Engineer: The target is a bacterial ubiquitin-like domain-containing protein, possibly just one domain of it. Its sequence is: MTAPFVTNLRSGSDRPIQVGNGDGQVLRMRAQVASMWDAIRIDASPEATVREVKLAALERLVPDSFPPDQYAVKLRGFEVLDENSTVTDAGAVDGSIFLILDRRRRPTR

The binder is a nanobody, starting from: QLQLVESGGGLVQAGGSMRLSCAASRNLDGLMIGWHRQAPGKQRELVAKISEDEIYYADSVKGRFTISRDNTKNTVYLQMNSLKVEDTAVYYCAALDLNEAQSYWGQGTQVTVSS

The two are predicted to dock like this:
């Protein structure tokens, strides 16, 4: 993510977004929003939920209204099905990167 | 560590055709590759994208533009037909590595459509 044009879309790219309630341990992560072709840095407490990370990334990177349930979250190629789980229960560690995708919709028959 | 090099831009008359190429420095497996454009005074917009699973086109170009990939040349193409003045923009190739959740951008190529 090195093109000057892309960096003009991210406000606050120099400062991570804090997620969760913690004075203590912080997992330094990134969340990539695929539809925006951009990512933010996130400092999350271990007890932060995947949904909190998802909402923070969407709020920062998606400039219009965003329907959060339209987006899936993946970690290491696997969708996080329970977004209310903590980032650590979902398998995140320091340095992890979440991928946030528009749900690519085949008919839901 | 992924480099993208765009080529094929230039000046063309309205109604004409042009093909853009995006050469990647590695194979295309696991990449979602998109063409974006930014017209003067406007925000960047996604024009087309291609992955192993799907192809997408913006409504403004559907039926006129075709995205394709050649895995043996590690190259993605944007064939632009029936060009209109409003297609004038800098066109950027971008890749999202779906396994690493990492995006990469080319430097852009100018397309100018004259009436």
């Amino acid at each position: 993510m090195t093109a000057p044009f892309v960096t003009n879309l991210r406000s606050g790219s120099d400062r991570p977004i804090q997620v969760g309630n913690g004075d203590g341990q912080v997992l330094r992560m990134r969340a990539q929003v695929a539809s925006m072709w951009d990512a933010i840095r996130i400092d999350a407490s271990p007890e932060a939920t995947v949904r909190e990370v998802k909402l923070a990334a969407l709020e920062r990177l998606v400039p219009d209204s965003f329907p959060p349930d339209q987006y899936a979250v993946k970690l290491r190629g696997f969708e996080v099905l329970d977004e209310n789980s903590t980032v650590t229960d979902a398998g995140a560690v320091d340095g992890s990167i979440f991928l946030i995708l528009d749900r690519r919709r085949r008919p839901t028959r | 560590q992924l480099q993208l090099v765009e080529s094929g831009g230039g000046l063309v008359q309205a109604g004409g055709s042009m093909r853009l190429s995006c050469a990647a420095s590695r194979n295309l497996d696991g990449l979602m590759i998109g063409w974006h454009r930014q017209a003067p005074g406007k925000q960047r917009e996604l024009v087309a994208k291609i992955s192993e699973d799907e192809i997408y086109y913006a409504d403004s170009v559907k039926g006129r533009f075709t995205i394709s990939r050649d895995n043996t040349k590690n190259t993605v193409y944007l064939q632009m037909n029936s060009l209109k003045v409003e297609d004038t923009a800098v066109y950027y190739c971008a890749a999202l590595d779906l396994n690493e959740a990492q995006s990469y951008w080319g430097q852009g190529t100018q397309v100018t459509v004259s009436s």

What is the site like?

Analyst: It spans target helices carrying Phe5, Val6 and Ala34, strands carrying Arg30, Gln32, Trp37 and Ile97, and a loop at Arg76 and Gly77. The structures are computed rather than measured, so every effect on binding is a prediction. Numbering is sequential along each chain, with no antibody scheme.

Engineer: Each round is compared with the reference, the best design so far. What does Ser103Gly do in the binder's CDR3?

Analyst: It ranks worse. Glycine removes a hydroxyl and frees the backbone, but neither this variant nor the start has a reliable pose, so contacts cannot explain the result.

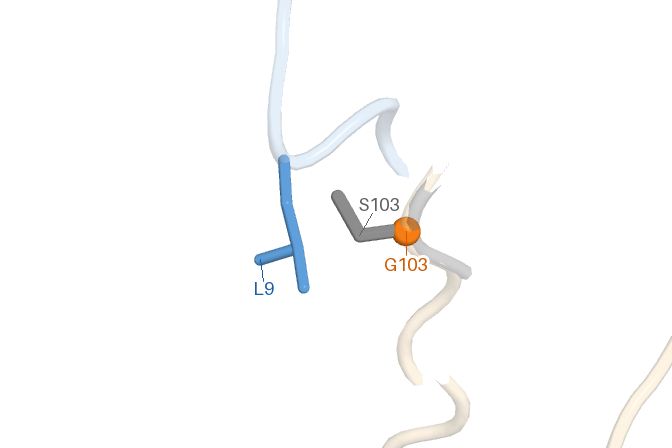
Ser103Gly near target Leu9, with the old binder laid onto the new pose, the old side chain gray, the new residue orange and the target blue. Only one of the repeated predictions is pictured each time, with dashes for its possible hydrogen bonds; only those that persist from model to model count as bonds in the text.

Engineer: And Ser103Phe, an aromatic ring at the same position?

Analyst: Predicted affinity decreases here too, and the pose remains uncertain. Serine stays, ahead of both a smaller and a larger residue.

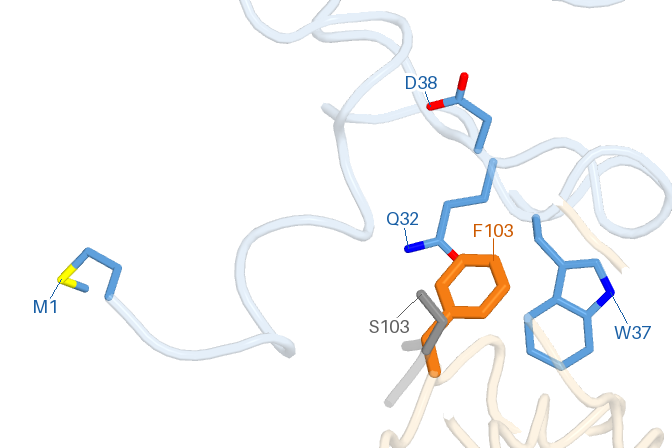
Ser103Phe with target Met1, Gln32, Trp37 and Asp38.

Engineer: What about Gly34Ile in CDR1?

Analyst: It is a poorer predicted binder. The swap adds a branched side chain where there was none, though without a dependable pose, crowding is only a guess.

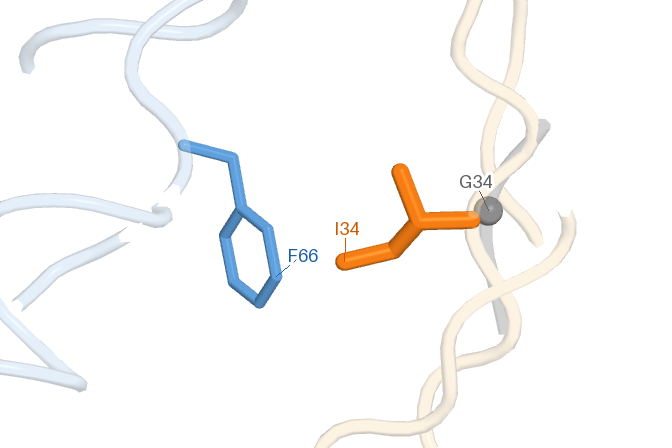
Gly34Ile near target Phe66, with the old binder laid onto the new pose.

Engineer: How does Leu96Met fare in CDR3?

Analyst: It is predicted to bind more weakly. Methionine is still hydrophobic, but longer and more flexible, and there are no trustworthy contacts to compare.

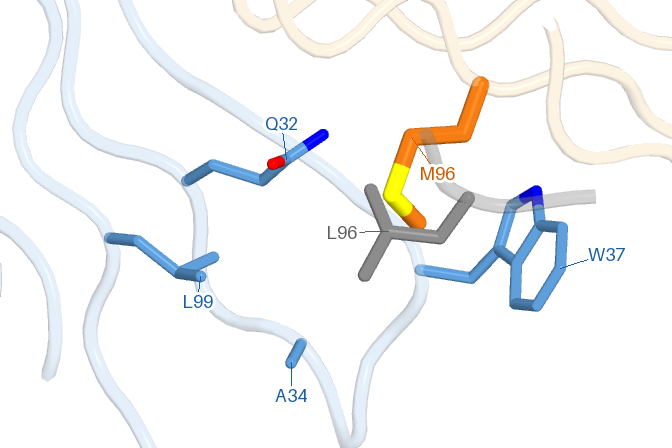
Leu96Met with target Gln32, Ala34, Trp37 and Leu99.

Engineer: And Leu96Trp?

Analyst: That ranks worse than the start. A much larger hydrophobic surface still leaves the binder's placement unresolved.

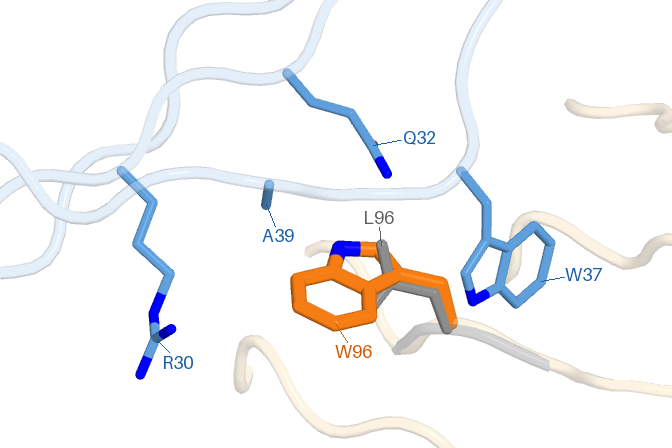
Leu96Trp near target Arg30, Gln32 and Trp37, with the old binder laid onto the new pose.

Engineer: Further along CDR3, what does Ala101Gln do?

Analyst: Predicted affinity decreases. A methyl group gives way to a longer polar amide, but the complex is too uncertain to show why that hurts.

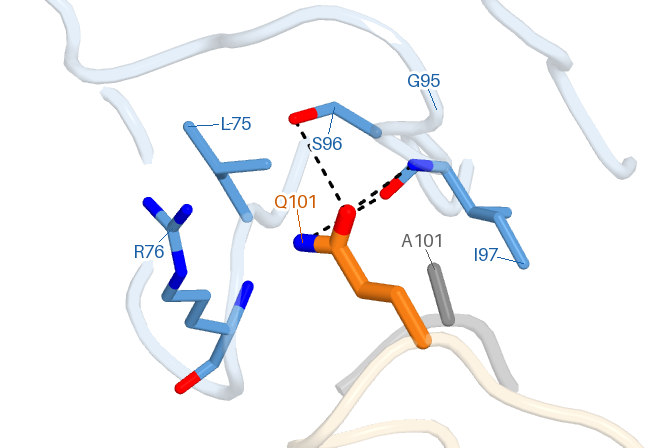
Ala101Gln near target Leu75, Arg76 and Ile97, with the old binder laid onto the new pose.

Engineer: What about Leu96Ile?

Analyst: It is a far better predicted binder and becomes the reference. The nanobody now has a well-defined pose, with its Ile96 against target Gln32, Ala34 and Trp37. Isoleucine matches leucine in size but branches nearer the backbone. Since methionine and tryptophan both rank below leucine, that shape probably matters more than bulk or hydrophobicity alone.

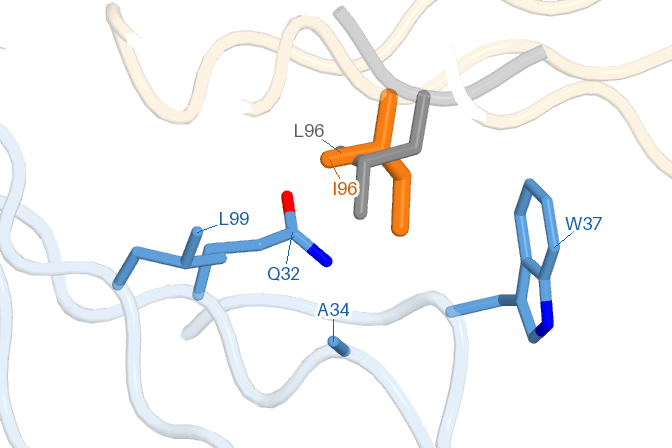
Leu96Ile with target Gln32, Ala34, Trp37 and Leu99.

Engineer: In the same loop, how does Leu98Tyr compare?

Analyst: It ranks far worse. Binder Leu98 rests against target Pro107, and with tyrosine the pose becomes unreliable. The longer, rigid ring and its hydroxyl may not suit that nonpolar contact.

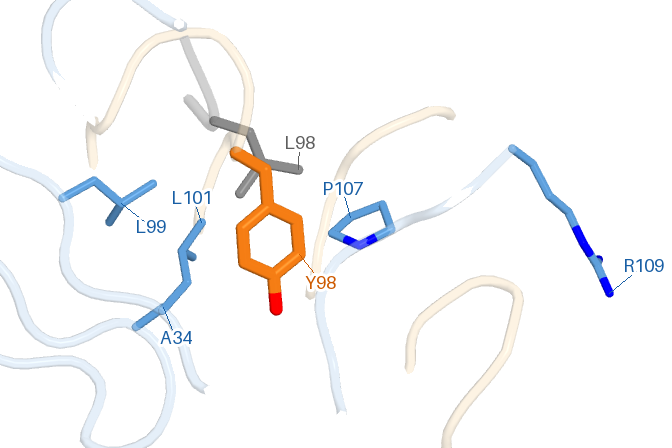
Leu98Tyr with target Ala34, Leu99, Leu101, Pro107 and Arg109.

Engineer: And Gln102Glu, also in CDR3?

Analyst: It is predicted to bind more tightly and is carried forward. The glutamine's hydrogen bond to target Arg30 becomes a salt bridge, and the backbone of binder Ala101 gains a hydrogen bond to target Gln32. The likely benefit is a complementary charge with almost no change in shape.

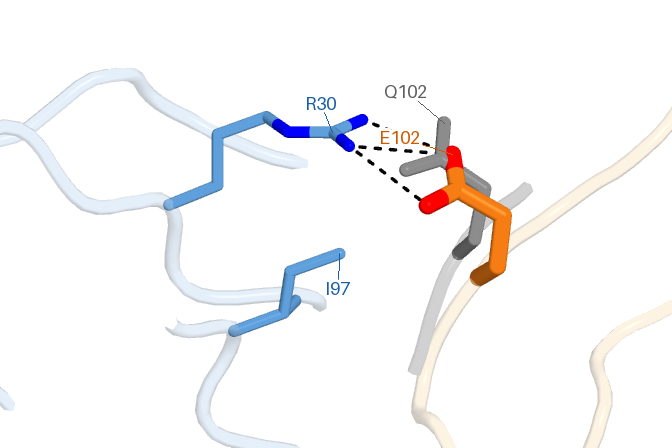
Gln102Glu with target Arg30 and Ile97.

Engineer: What happens with Met32Asp in CDR1?

Analyst: Predicted affinity decreases sharply. Binder Met32 lies against target Ala34 and Trp37, whereas the aspartate variant has no convincing pose. A short, charged side chain is presumably costly to bury on that nonpolar patch.

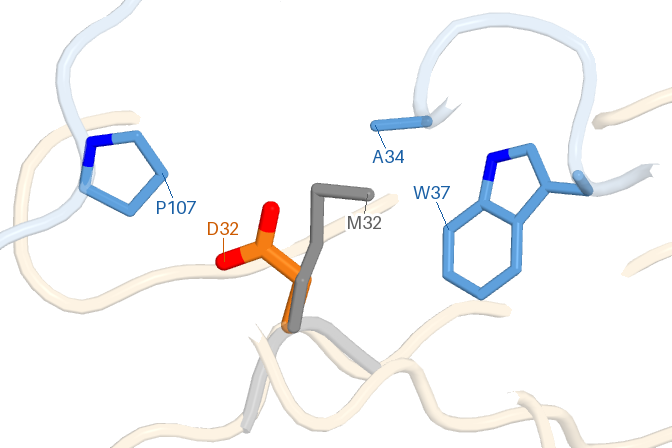
Met32Asp laid onto the earlier pose, with target Ala34, Trp37 and Pro107.

Engineer: And Met32Trp?

Analyst: It is a far poorer predicted binder, again without a settled pose. Hydrophobic character alone seems insufficient beside target Ala34 and Trp37, where methionine's slim, flexible chain may fit in a way a broad ring cannot.

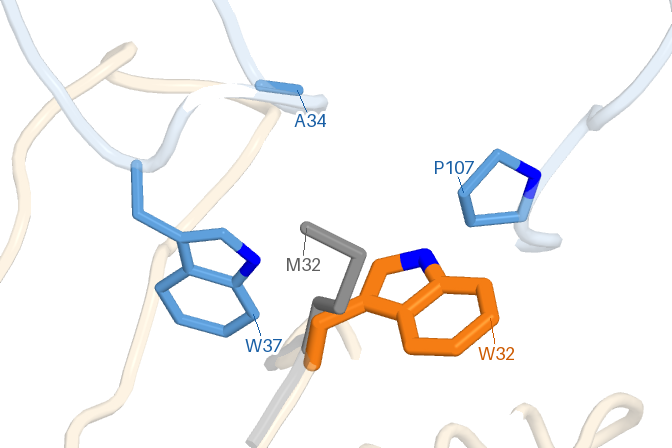
Met32Trp laid onto the earlier pose, with target Ala34, Trp37 and Pro107.

Engineer: Back in CDR3, what does Ala101Leu do?

Analyst: It ranks far worse. Binder Ala101 touches target Ile97 and Leu99 while its backbone bonds to target Gln32. With leucine, the binder adopts a different pose, placing that residue against target Arg30, Ala39, Ile40 and Arg41. This suggests the original arrangement lacks room for it.

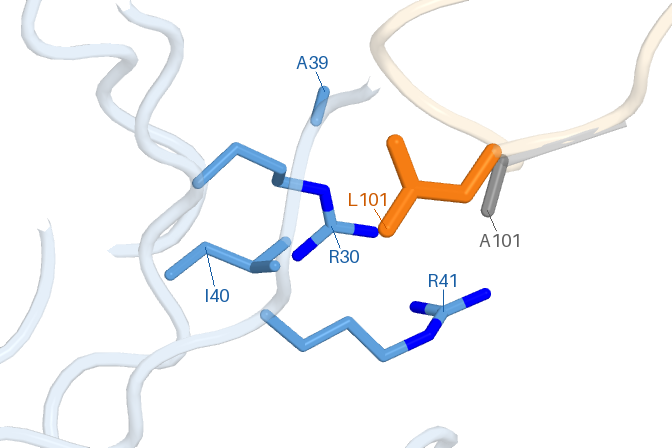
Ala101Leu near target Arg30, Ala39, Ile40 and Arg41, with the old binder laid onto the new pose.

Engineer: How about Ala94Leu, at the base of CDR3?

Analyst: It is predicted to bind much more weakly. Binder Ala94 sits against target Trp37, and leucine leaves the pose in doubt. Its extra carbons may crowd the space that ring occupies.

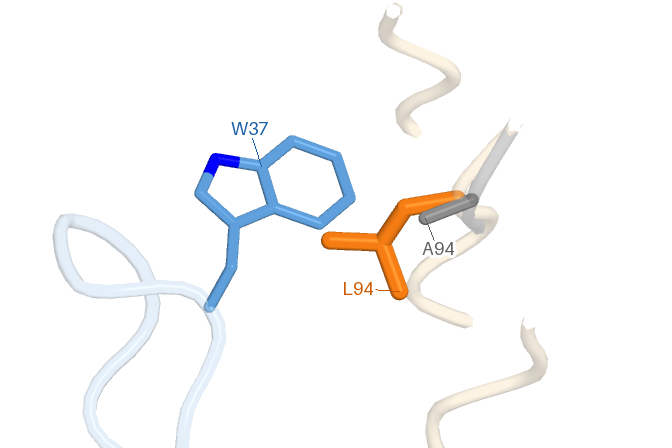
Ala94Leu laid onto the earlier pose, with target Trp37.

Engineer: What does Ala101Gly do?

Analyst: Predicted affinity increases, making this the reference. Glycine gives up the contacts with target Ile97 and Leu99 but keeps the backbone hydrogen bond to target Gln32. Elsewhere, binder Gln38 gains contact with target Phe5. Losing the methyl may let the binder settle more comfortably, which would fit the poorer rankings of the larger glutamine and leucine.

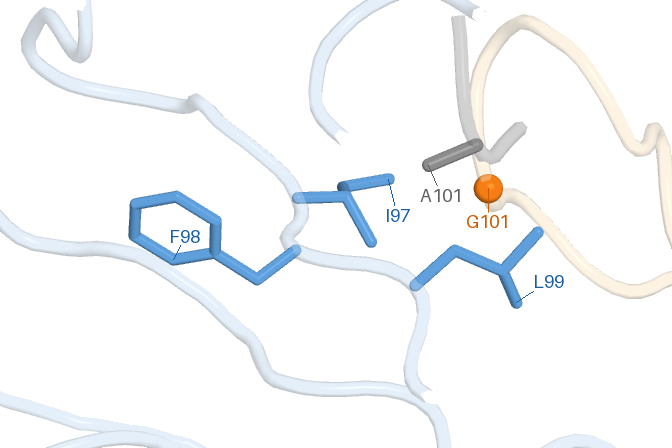
Ala101Gly with target Ile97, Phe98 and Leu99.

Engineer: And Gly34Met in CDR1?

Analyst: That is a far poorer predicted binder. Binder Gly34 only grazes target Trp37, yet with methionine no reliable pose remains. Glycine may be leaving room for the ring. Isoleucine also ranks worse here, though on a design whose pose is already uncertain.

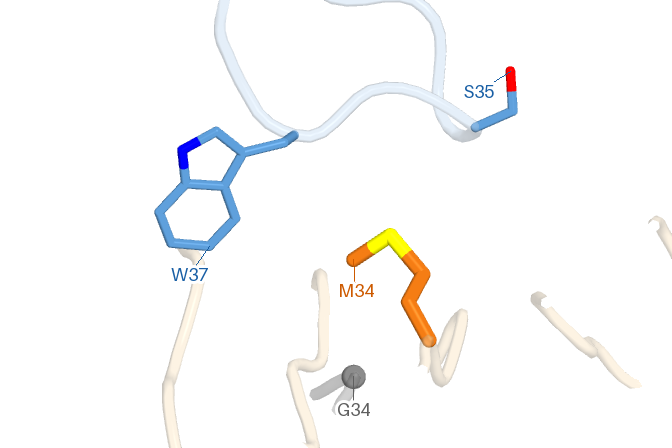
Gly34Met with target Ser35 and Trp37.

Engineer: What about Glu102Asp in CDR3?

Analyst: Predicted affinity is essentially unchanged, so the reference keeps glutamate. Both acids form the salt bridge with target Arg30 and touch target Ile97. Binder Arg44 gains contact with target Phe5, without a clear benefit. Charge appears to matter more than length at position 102.

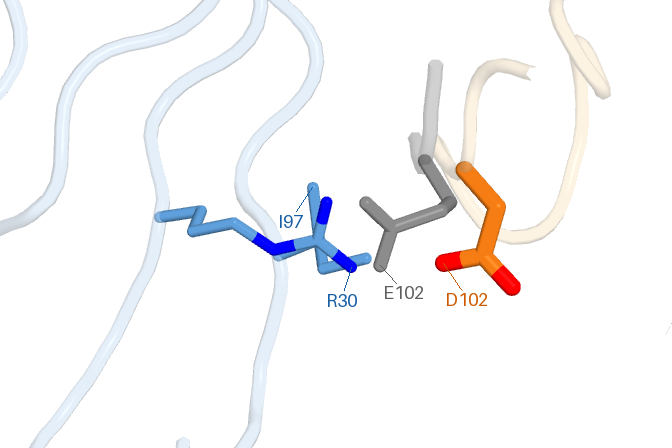
Glu102Asp with target Arg30 and Ile97.

Engineer: Which design ranks best overall?

Analyst: The one carrying Leu96Ile, Ala101Gly and Gln102Glu. It ranks far better than the start and has a confidently modelled interface. Its sequence is: QLQLVESGGGLVQAGGSMRLSCAASRNLDGLMIGWHRQAPGKQRELVAKISEDEIYYADSVKGRFTISRDNTKNTVYLQMNSLKVEDTAVYYCAAIDLNEGESYWGQGTQVTVSS

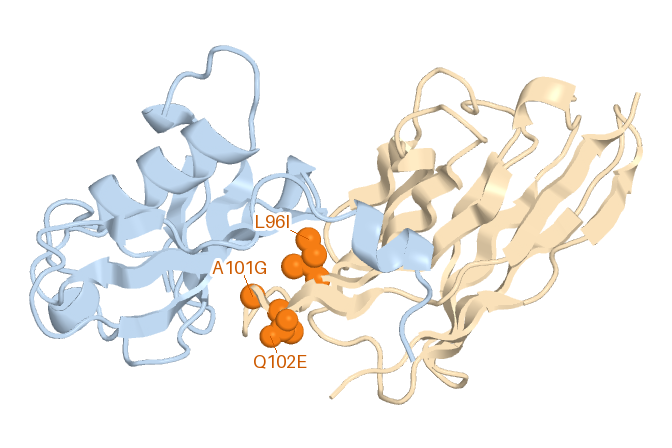
The whole final complex, with the target pale blue, the binder pale orange and the changes from the start as orange spheres.

Engineer: So what does this target want from a binder?

Analyst: The predictions favor a close fit around target Trp37. The binder supplies flexible, hydrophobic Met32, beta-branched Ile96 and small Ala94, with Gly34 apparently leaving space. Its His36, Leu46, Lys49 and Trp105 also meet that tryptophan, while its Gln38 and Tyr92 cover target Phe5, though no swap tests those six positions.

Among polar contacts, they favor an acid at binder position 102, facing target Arg30. Target Gln32 takes hydrogen bonds from binder Ser103 and the backbone of binder Gly101. Binder Asn99 pairs backbone to backbone with target Arg76 and Gly77, and binder Arg44 bonds to the backbone of target Met36.

On the binder, the predictions argue against added bulk at 34, 94 and 101, aspartate or tryptophan at 32, and tyrosine in place of Leu98. They prefer serine to glycine or phenylalanine at 103, and isoleucine to leucine, methionine or tryptophan at 96.